Researcher: A small binder has to pry water away from its partner and repay that cost with well-fitted side chains. Here the partner is a largely helical stretch of Protein GrpE from Bacillaceae, where greasy and polar groups lie side by side. Which side chains suit it?

The target is: MEEKDITNDEAKHEAGTEEANAAEEKPENDNNEVEAKDKQEETAKEAEEIAELKASLEKTTKEKEEFYERLLRLQAEFDNYKKRTLKEKQADQKYKAQELVTALLPVLDNFERALQVKATEETKSLLDGITMVYRQFLDALKEQGVSVIESVGKEFDPNFHHAVMQAEVEDKPSNTVIEELQKGYMLKDRVIRPAMVKVNK

The starting minibinder, of 80 residues, is: SKEEEEKLIKFAFIKLLLIAVVPKVKNPKVKKILEELYEEIENKDLSIEEMKELLEKYRKKNKGSKVIDFIVEIAFIFLQ

Here is the predicted structure of the unmutated complex.
């Protein structure tokens, strides 16, 4: 069996240029002219939709980048302010970011509450977007030495926890953290805010 | 002042909220409404009370939109 037909397909591929030319439009027929207009309109519609989507994507991406840059500039402005005020001798560079982090703790609390808002099928993807930002924010803080204080299931420790309620749960040891009411945070080895907890009696 | 710093932070995170959710909104009419809200926040020097009024205006004008109700509810959380 000869595979020469495949080789002859190479010659047909070269004649494909003439097939493109053979797409000569002779729209004498009103049906052909209407059908050609419909196809041209559909293609123009698709091209317009693609261009609109590309423009919208580019605009949204640029806005995201601009907002991220504004957050970075805000952080840089705080760092520059601290640098100027620390031009005097400062012994504890280890906790340089404490003022900034303390100001951001209410934002972390607000993220925690926002993530608990009940999502519908229509809003679940929006909640996922918020979750992603929260994780990125928390990861950035962790790189700066911020960590969450462990609480539920741990023994109460007044250096890390603030007991605001007591409970009597028979199945758990005395002086055990039963519930976390508000997250606590550390900056490196310093407690910047204790966890607010309910403790077993 | 601490009051102005707190406002700046709150508004920055409300704008971040809008940037994070707009690409995920499927309904183009709702997406456009949220983009308009972002532009009003960006282009006006609002007080916290004026921001609350703006958010309520958008919620009331767009009754029945679960997406806008959700976003406004979260934005109010960030204003606390």
């Amino acid at each position: 069996m000869e595979e020469k037909d495949i080789t002859n397909d190479e010659a047909k591929h070269e004649a494909g240029t003439e097939e493109a030319n053979a797409a000569e439009e002779k729209p004498e027929n009103d049906n052909n002219e209407v059908e050609a207009k419909d196809k041209q309109e559909e293609t123009a519609k698709e091209a317009e939709e693609i261009a609109e989507l590309k423009a919208s994507l580019e605009k949204t991406t640029k806005e995201k980048e601009e907002f991220y840059e504004r957050l970075l500039r805000l952080q840089a402005e705080f760092d520059n302010y601290k640098k100027r005020t620390l031009k005097e001798k400062q012994a504890d560079q280890k906790y340089k970011a404490q003022e900034l982090v303390t100001a951001l703790l209410p934002v972390l609390d607000n993220f925690e509450r926002a993530l608990q808002v009940k999502a519908t099928e229509e809003t679940k993807s929006l909640l996922d977007g918020i979750t992603m930002v929260y994780r990125q924010f928390l990861d950035a803080l962790k790189e700066q030495g911020v960590s969450v204080i462990e609480s539920v299931g741990k023994e109460f420790d007044p250096n890390f926890h603030h007991a605001v309620m007591q409970a009597e749960v028979e199945d758990k040891p005395s002086n055990t953290v039963i519930e976390e009411l508000q997250k606590g945070y550390m900056l490196k080895d310093r407690v910047i805010r204790p966890a607010m907890v309910k403790v077993n009696k | 002042s601490k009051e102005e710093e707190e406002k700046l932070i709150k508004f920055a995170f409300i704008k971040l909220l809008l940037i994070a959710v707009v690409p995920k909104v499927k309904n183009p009419k709702v997406k456009k409404i949220l983009e308009e809200l972002y532009e009003e926040i960006e282009n006006k020097d609002l007080s916290i009370e004026e921001m609350k009024e703006l958010l309520e205006k958008y919620r009331k004008k767009n009754k029945g939109s679960k997406v806008i109700d959700f976003i406004v509810e979260i934005a109010f959380i960030f204003l606390q």

Modeller: Every structure and change in binding described here is computed, not measured. The binder presents helices 1 and 4 to the target. Mutations are always in the binder, and residues numbered above 100 are the target's. Each candidate is made from, and compared with, the working design, meaning the best so far.

Researcher: What does L16Y/E73T/I77P do?

Modeller: Leu16 rests on Val133 and Glu73 on Val117, while Ile77 touches Asn110 and Arg113, with a backbone hydrogen bond to Asn110. The calculation strongly disfavors the candidate and finds no reliable binding arrangement. Proline lacks a backbone NH and may distort helix 4, but the three effects cannot be separated.

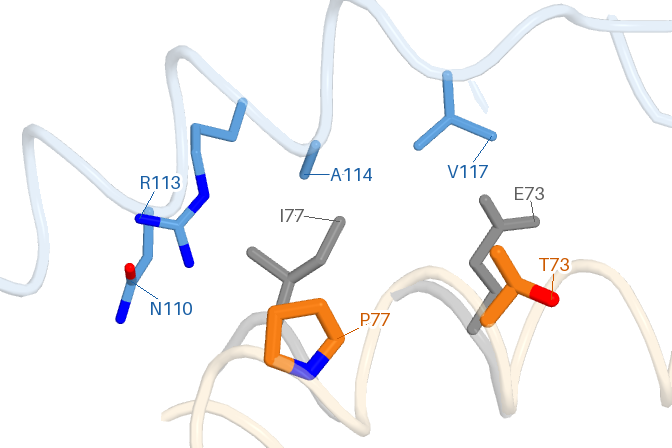
I77P and E73T overlaid on the earlier pose near Asn110, Arg113 and Val117, with old side chains gray, new ones orange and target residues blue. Each close-up shows one of several predicted models, with close polar atoms joined by dashes; some don't hold up in repeat predictions, and the text doesn't count them.

Researcher: And K15F/I68F/F70A?

Modeller: Lys15 and Ile68 have no lasting target contact, whereas Phe70 lies against Val117, Thr123, Leu126, Leu127 and Ile130. This is a far poorer predicted binder, with no dependable placement. Shrinking the ring to a methyl group probably leaves that mostly greasy patch uncovered, though the added phenylalanines could also matter.

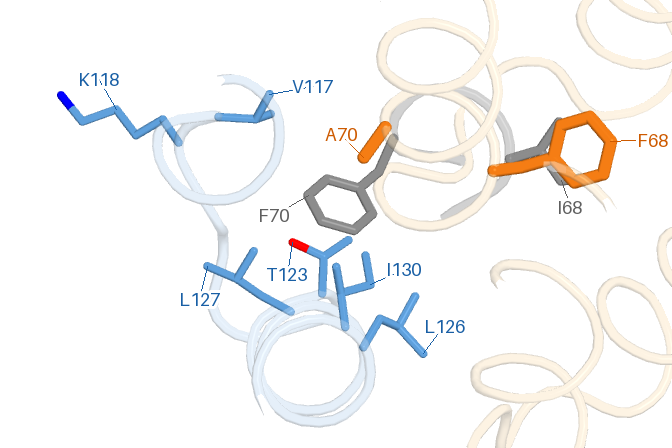
F70A and I68F overlaid on the earlier pose near Val117, Leu126 and Ile130.

Researcher: How does V67I/F70L/F78Y fare?

Modeller: Val67 touches Leu126, Phe70 covers its patch, and Phe78 meets Asn110 and Phe111. The set is heavily disfavored by the calculation, and the complex becomes uncertain. These substitutions look conservative, so shape may matter as much as greasiness: leucine, for example, lacks phenylalanine's broad, flat face.

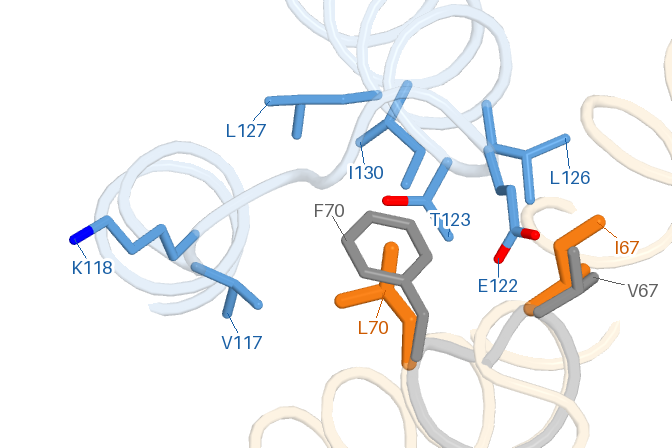
F70L and V67I overlaid on the earlier pose near Thr123, Leu126 and Leu127.

Researcher: What about F13K/I71M/F78M?

Modeller: Phe13 nestles against Val107, Phe111 and Phe137, Ile71 grazes Leu126, and Phe78 adjoins Asn110 and Phe111. The result is a much poorer predicted binder without a trustworthy pose. Lysine would bring a charge among hydrophobic residues, and Phe111 loses both aromatic partners. Either could contribute.

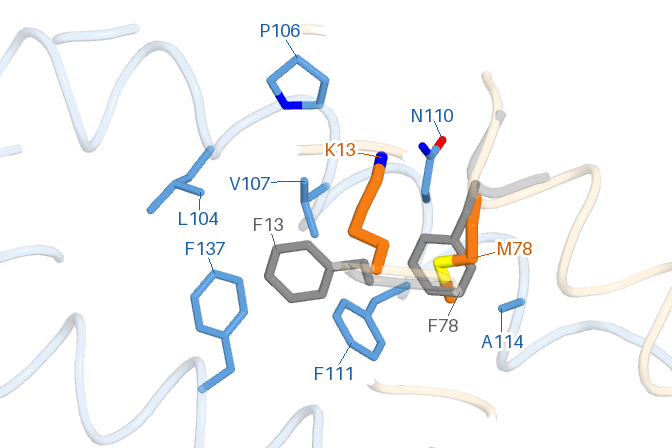
F13K and F78M overlaid on the earlier pose near Val107, Phe111 and Phe137.

Researcher: What happens with K24R?

Modeller: Lys24, in helix 1, lies on Gly129. The mutation is strongly favored by the calculation and enters the working design. Arg24 keeps that contact and also reaches Leu126. Glycine leaves the target helix exposed, and arginine's longer side chain and flat guanidinium group may cover it better with the same charge.

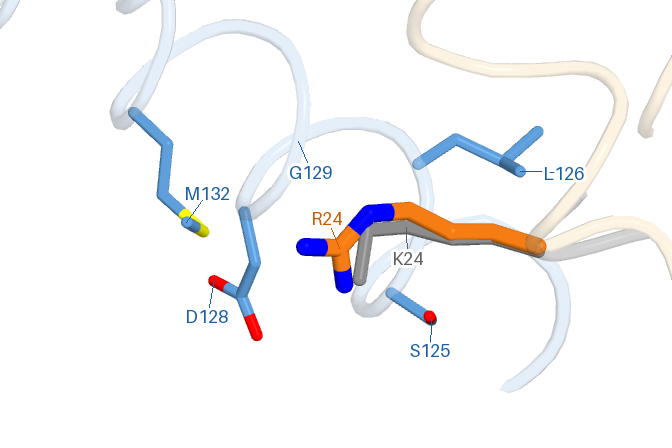
K24R beside Ser125, Leu126, Asp128 and Gly129.

Researcher: What does V25T do?

Modeller: Val25, in a loop, only brushes Leu126. The candidate is a poorer predicted binder. Thr25 brushes the same residue, so the contacts offer little explanation. A hydroxyl in place of a methyl may suit this spot less well.

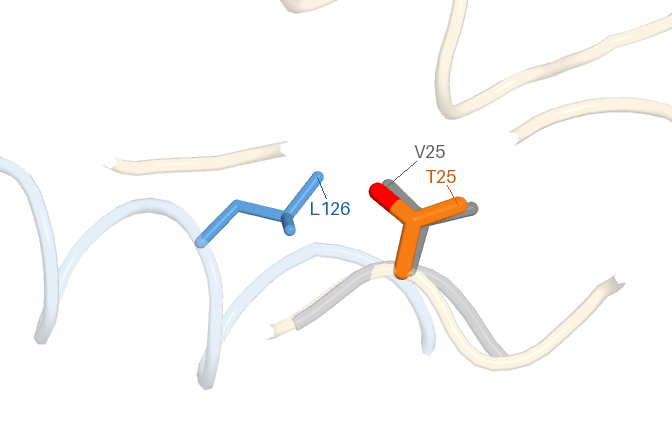
V25T near Leu126.

Researcher: And V67T?

Modeller: Val67, in helix 4, sits against Leu126. The calculation disfavors this mutation. Threonine is similar in shape and retains the contact, but its hydroxyl may give up water without finding a hydrogen-bond partner on leucine.

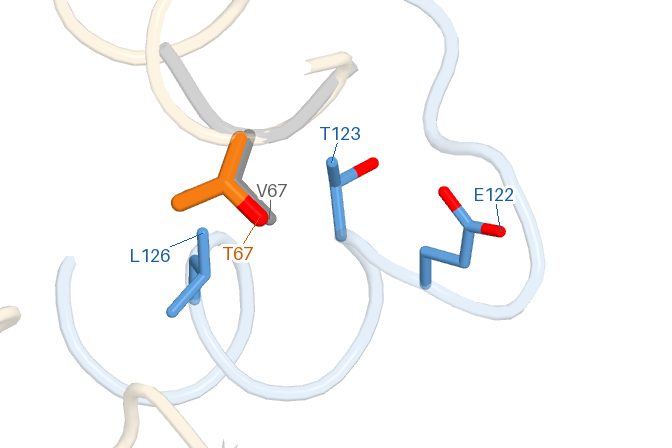
V67T near Glu122, Thr123 and Leu126.

Researcher: How about L17R?

Modeller: Leu17, in helix 1, presses against Ile130. Arginine makes a far poorer predicted binder, for which no convincing complex emerges. The likely cost is burying a long, charged side chain against a hydrophobic surface.

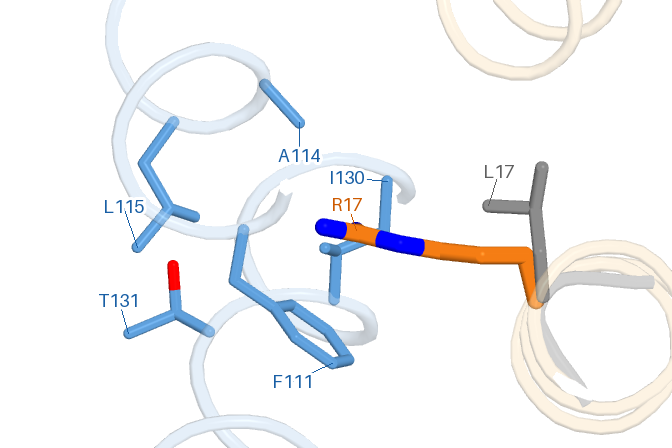
L17R overlaid on the earlier pose near Phe111, Ala114 and Ile130.

Researcher: What comes of L16M/S65D/K66E?

Modeller: In the working design, Leu16 and the loop residue Ser65 make no consistent target contact, and Lys66 skims Thr120, Glu122 and Thr123. Predicted binding is about the same, so the set is not kept. Met16 meets Val133, Glu66 hydrogen-bonds to Thr120 and touches Glu122, and Asp65 stays clear. Leu17 gains Phe111, but Gln80 loses its hydrogen bond to Arg113. Gains and losses may cancel.

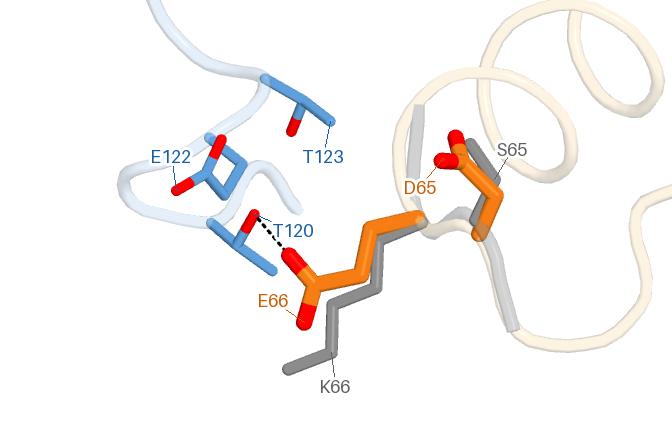
K66E and S65D near Thr120, Glu122 and Thr123, with the earlier binder overlaid on the new pose.

Researcher: How does L17I/V67I/F70L fare?

Modeller: Leu17 contacts Ile130, Val67 contacts Leu126, and Phe70 spans the patch from Val117 to Ile130. The calculation strongly disfavors the combination and cannot place it reliably. It shares V67I/F70L with an earlier disfavored candidate, which casts suspicion on that pair without singling out either member.

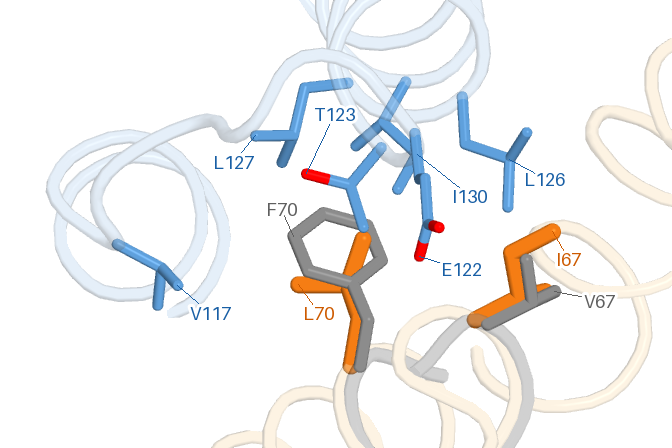
F70L and V67I near Val117, Leu126 and Ile130.

Researcher: And L16M/L17I/K66E?

Modeller: Leu16 has no regular partner, Leu17 lies on Ile130, and Lys66 lightly touches Thr120, Glu122 and Thr123. This is a much better predicted binder and becomes the working design. Met16 grazes Val133, Ile17 keeps Ile130, and Glu66 hydrogen-bonds to Thr120, despite the like charge of nearby Glu122. Arg24 gains Ser125, while Ile77 loses its backbone hydrogen bond to Asn110. Since L16M/K66E made little difference alongside S65D, the gain may come from isoleucine's fit, from keeping Ser65, or from the combination.

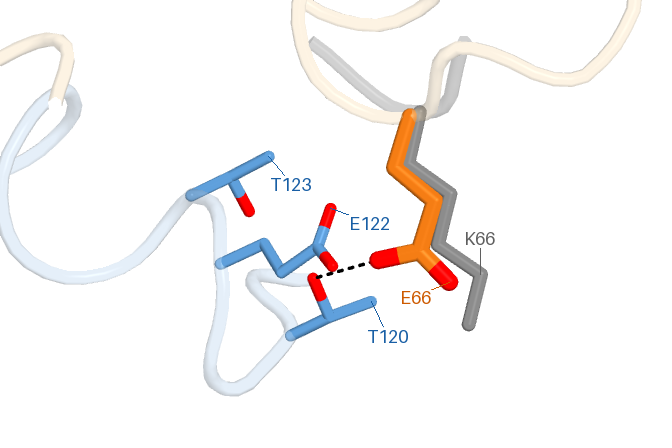
K66E beside Thr120, Glu122 and Thr123.

Researcher: What does F13K/V21A/I77V do?

Modeller: Phe13 meets Val107, Phe111 and Phe137, Val21 bridges Leu126 and Ile130, and Ile77 lies on Asn110, Arg113 and Ala114. The candidate is heavily disfavored by the calculation, with its position on the target unresolved. Lysine again faces a greasy cluster, and the other mutations trim hydrophobic surface, so all three may contribute.

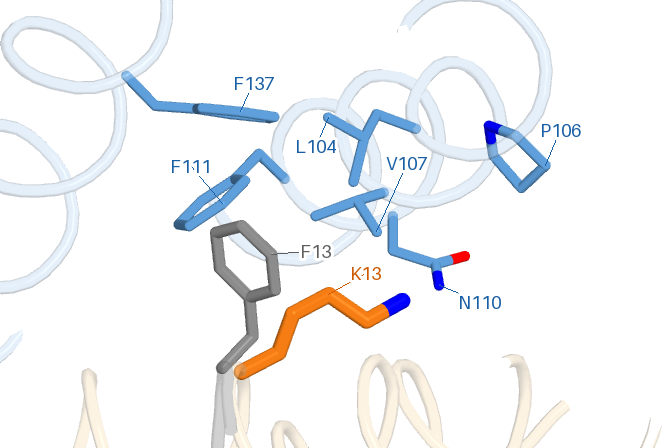
F13K overlaid on the earlier pose near Val107, Phe111 and Phe137.

Researcher: What about F70Y/I77V/F78W?

Modeller: Phe70 occupies its usual patch, Ile77 touches Asn110, Arg113 and Ala114, and Phe78 touches Val107, Asn110 and Phe111. A far poorer predicted binder results. Val77 and Trp78 keep those partners, but Tyr70 gains Ala119 and loses Leu127 and Ile130. Ile9 also parts from Leu104, Arg24 from Leu126, and Glu66 no longer rests on Thr120. Tyrosine's hydroxyl may steer the ring away from the greasiest residues, though it is not tested alone.

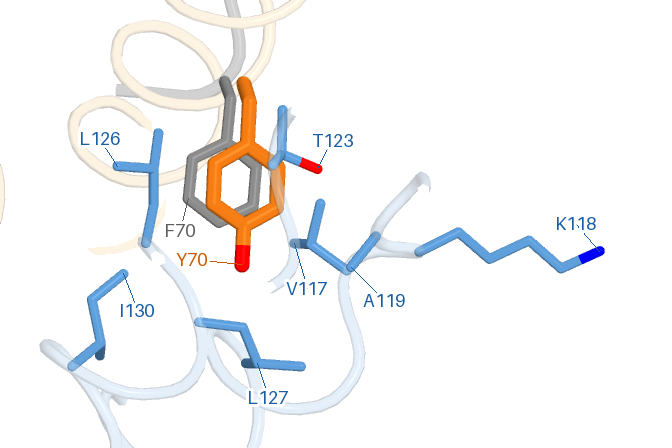
F70Y near Val117, Ala119, Leu127 and Ile130.

Researcher: And R24S/F70W/F78A?

Modeller: Arg24 stretches across Ser125, Leu126, Asp128 and Gly129, with Phe70 and Phe78 placed as before. The calculation strongly disfavors this set. Trp70 keeps the patch and adds a hydrogen bond to the Lys118 backbone, but Ser24 reaches only Ser125 and Ala78 hardly meets Asn110. The binder shifts, and Phe13 loses Val107 and Phe137. The new hydrogen bond apparently cannot repay so much lost packing.

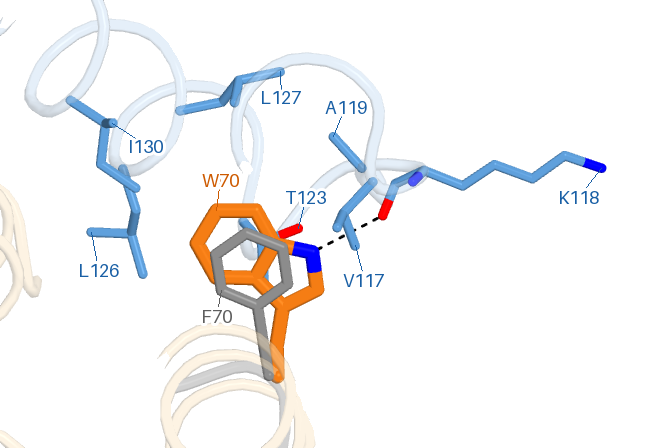
F70W near Val117, Lys118 and Leu127, with the earlier binder overlaid on the new pose.

Researcher: How does R24F/I77L/F78I fare?

Modeller: Arg24 covers the stretch from Ser125 to Gly129, while Ile77 and Phe78 share Asn110 and its neighbors. It is a much poorer predicted binder. Phe24 retains only Ser125 and Gly129, and Leu77 only Ala114. Ile78 keeps Phe111 and makes a backbone hydrogen bond to Asn110, but loses Val107. Although Ile9 and Lys10 pick up Val107, thinner coverage at the mutated positions probably outweighs that.

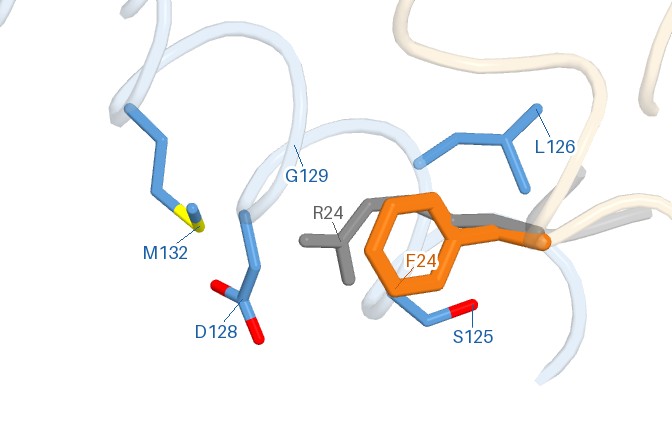
R24F near Ser125, Leu126, Asp128 and Gly129.

Researcher: What happens with V25L/E66K/F70D?

Modeller: Val25 brushes Leu126, Glu66 hydrogen-bonds to Thr120 near Glu122, and Phe70 sits on its hydrophobic patch. The set is strongly disfavored by the calculation, leaving no credible bound arrangement. A short, charged aspartate in place of the ring is the likeliest cause, and any attraction between Lys66 and Glu122 does not rescue it.

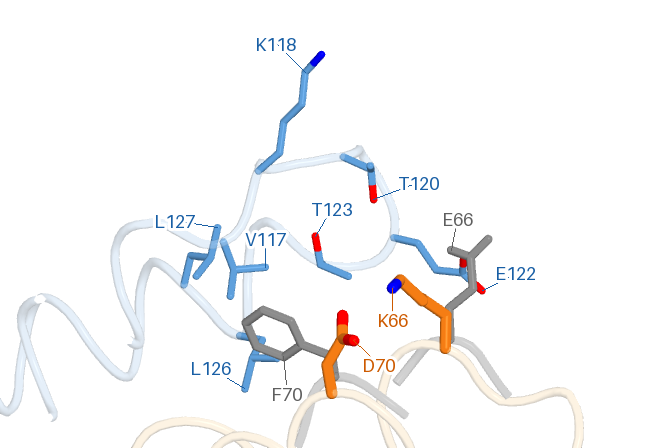
F70D and E66K overlaid on the earlier pose near Thr120, Glu122 and Leu126.

Researcher: What does E6M do?

Modeller: Glu6, early in helix 1, makes no persistent target contact. Predicted binding is essentially unchanged, and the mutation is not kept. Met6 just reaches Ala103, and Ala20 gains Gly129, presumably burying too little to matter.

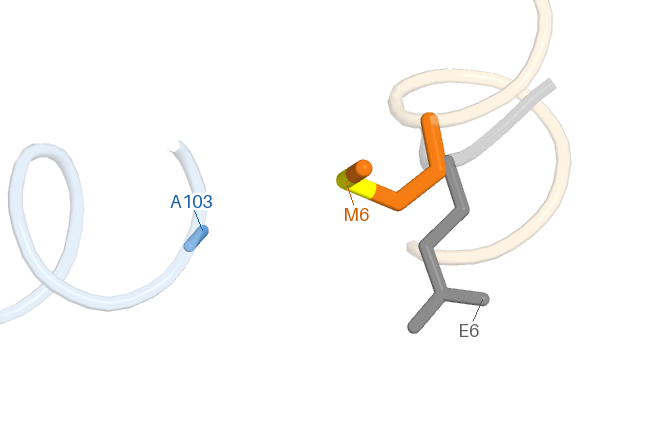
E6M near Ala103.

Researcher: And E5M?

Modeller: Glu5 likewise has no stable partner on the target. The calculation is indifferent to this mutation, so the working design stands. Met5 only skims Ala103, suggesting that a greasy side chain gains little at this edge.

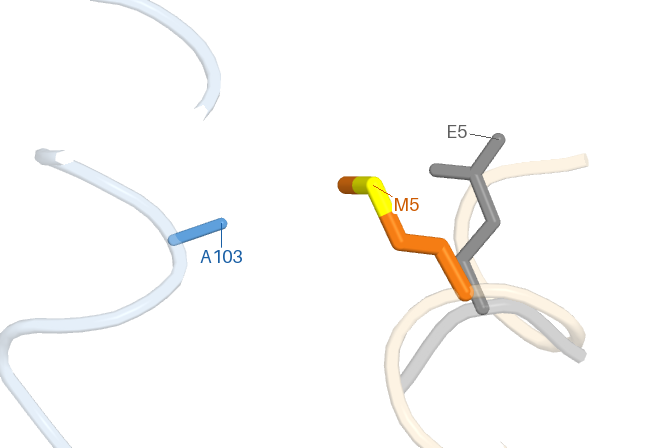
E5M near Ala103.

Researcher: Which design is best overall?

Modeller: The one carrying L16M/L17I/K24R/K66E. It is a far better predicted binder than the start, and its interface is modelled with confidence.

Its sequence is: SKEEEEKLIKFAFIKMILIAVVPRVKNPKVKKILEELYEEIENKDLSIEEMKELLEKYRKKNKGSEVIDFIVEIAFIFLQ

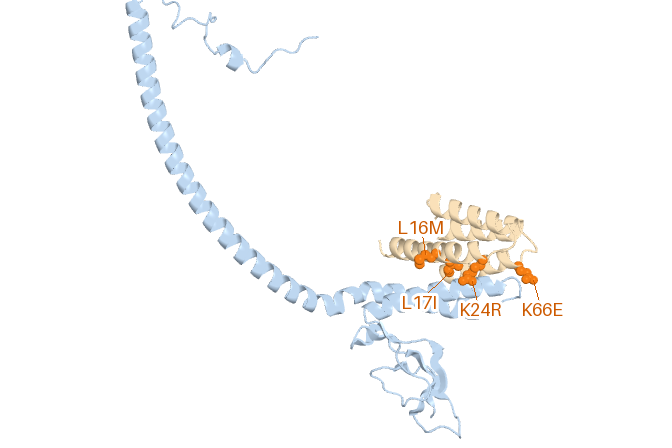
The final complex, with the target pale blue, the binder pale orange and the side chains that differ from the start as orange spheres.

Researcher: So what does this target want from a binder?

Modeller: The predictions favor a closely fitted hydrophobic center. The binder's Phe13 and Phe78 flank the target's Val107 and Phe111, and Phe70 covers Val117, Thr123, Leu126, Leu127 and Ile130. Every candidate replacing one of these rings is disfavored, although always alongside other mutations. Around them, the binder's aliphatic Ile17, Val21, Val67 and Ile74 cover Leu126 and Ile130 between them, while Ile77 lies over Asn110, Arg113 and Ala114.

At the rim, the calculation favors arginine at binder position 24, across the target's Ser125 to Gly129, the only gain traced to a single mutation. The binder's Glu66 and Gln80 hydrogen-bond to Thr120 and Arg113, though their separate worth is unknown.

The predictions argue against arginine at binder position 17, threonine at 25 or 67 beside Leu126 and, less directly, charge at 13 or 70. They give no reward for methionine at 5 or 6, and they favor preserving the central packing over trading it for an extra hydrogen bond.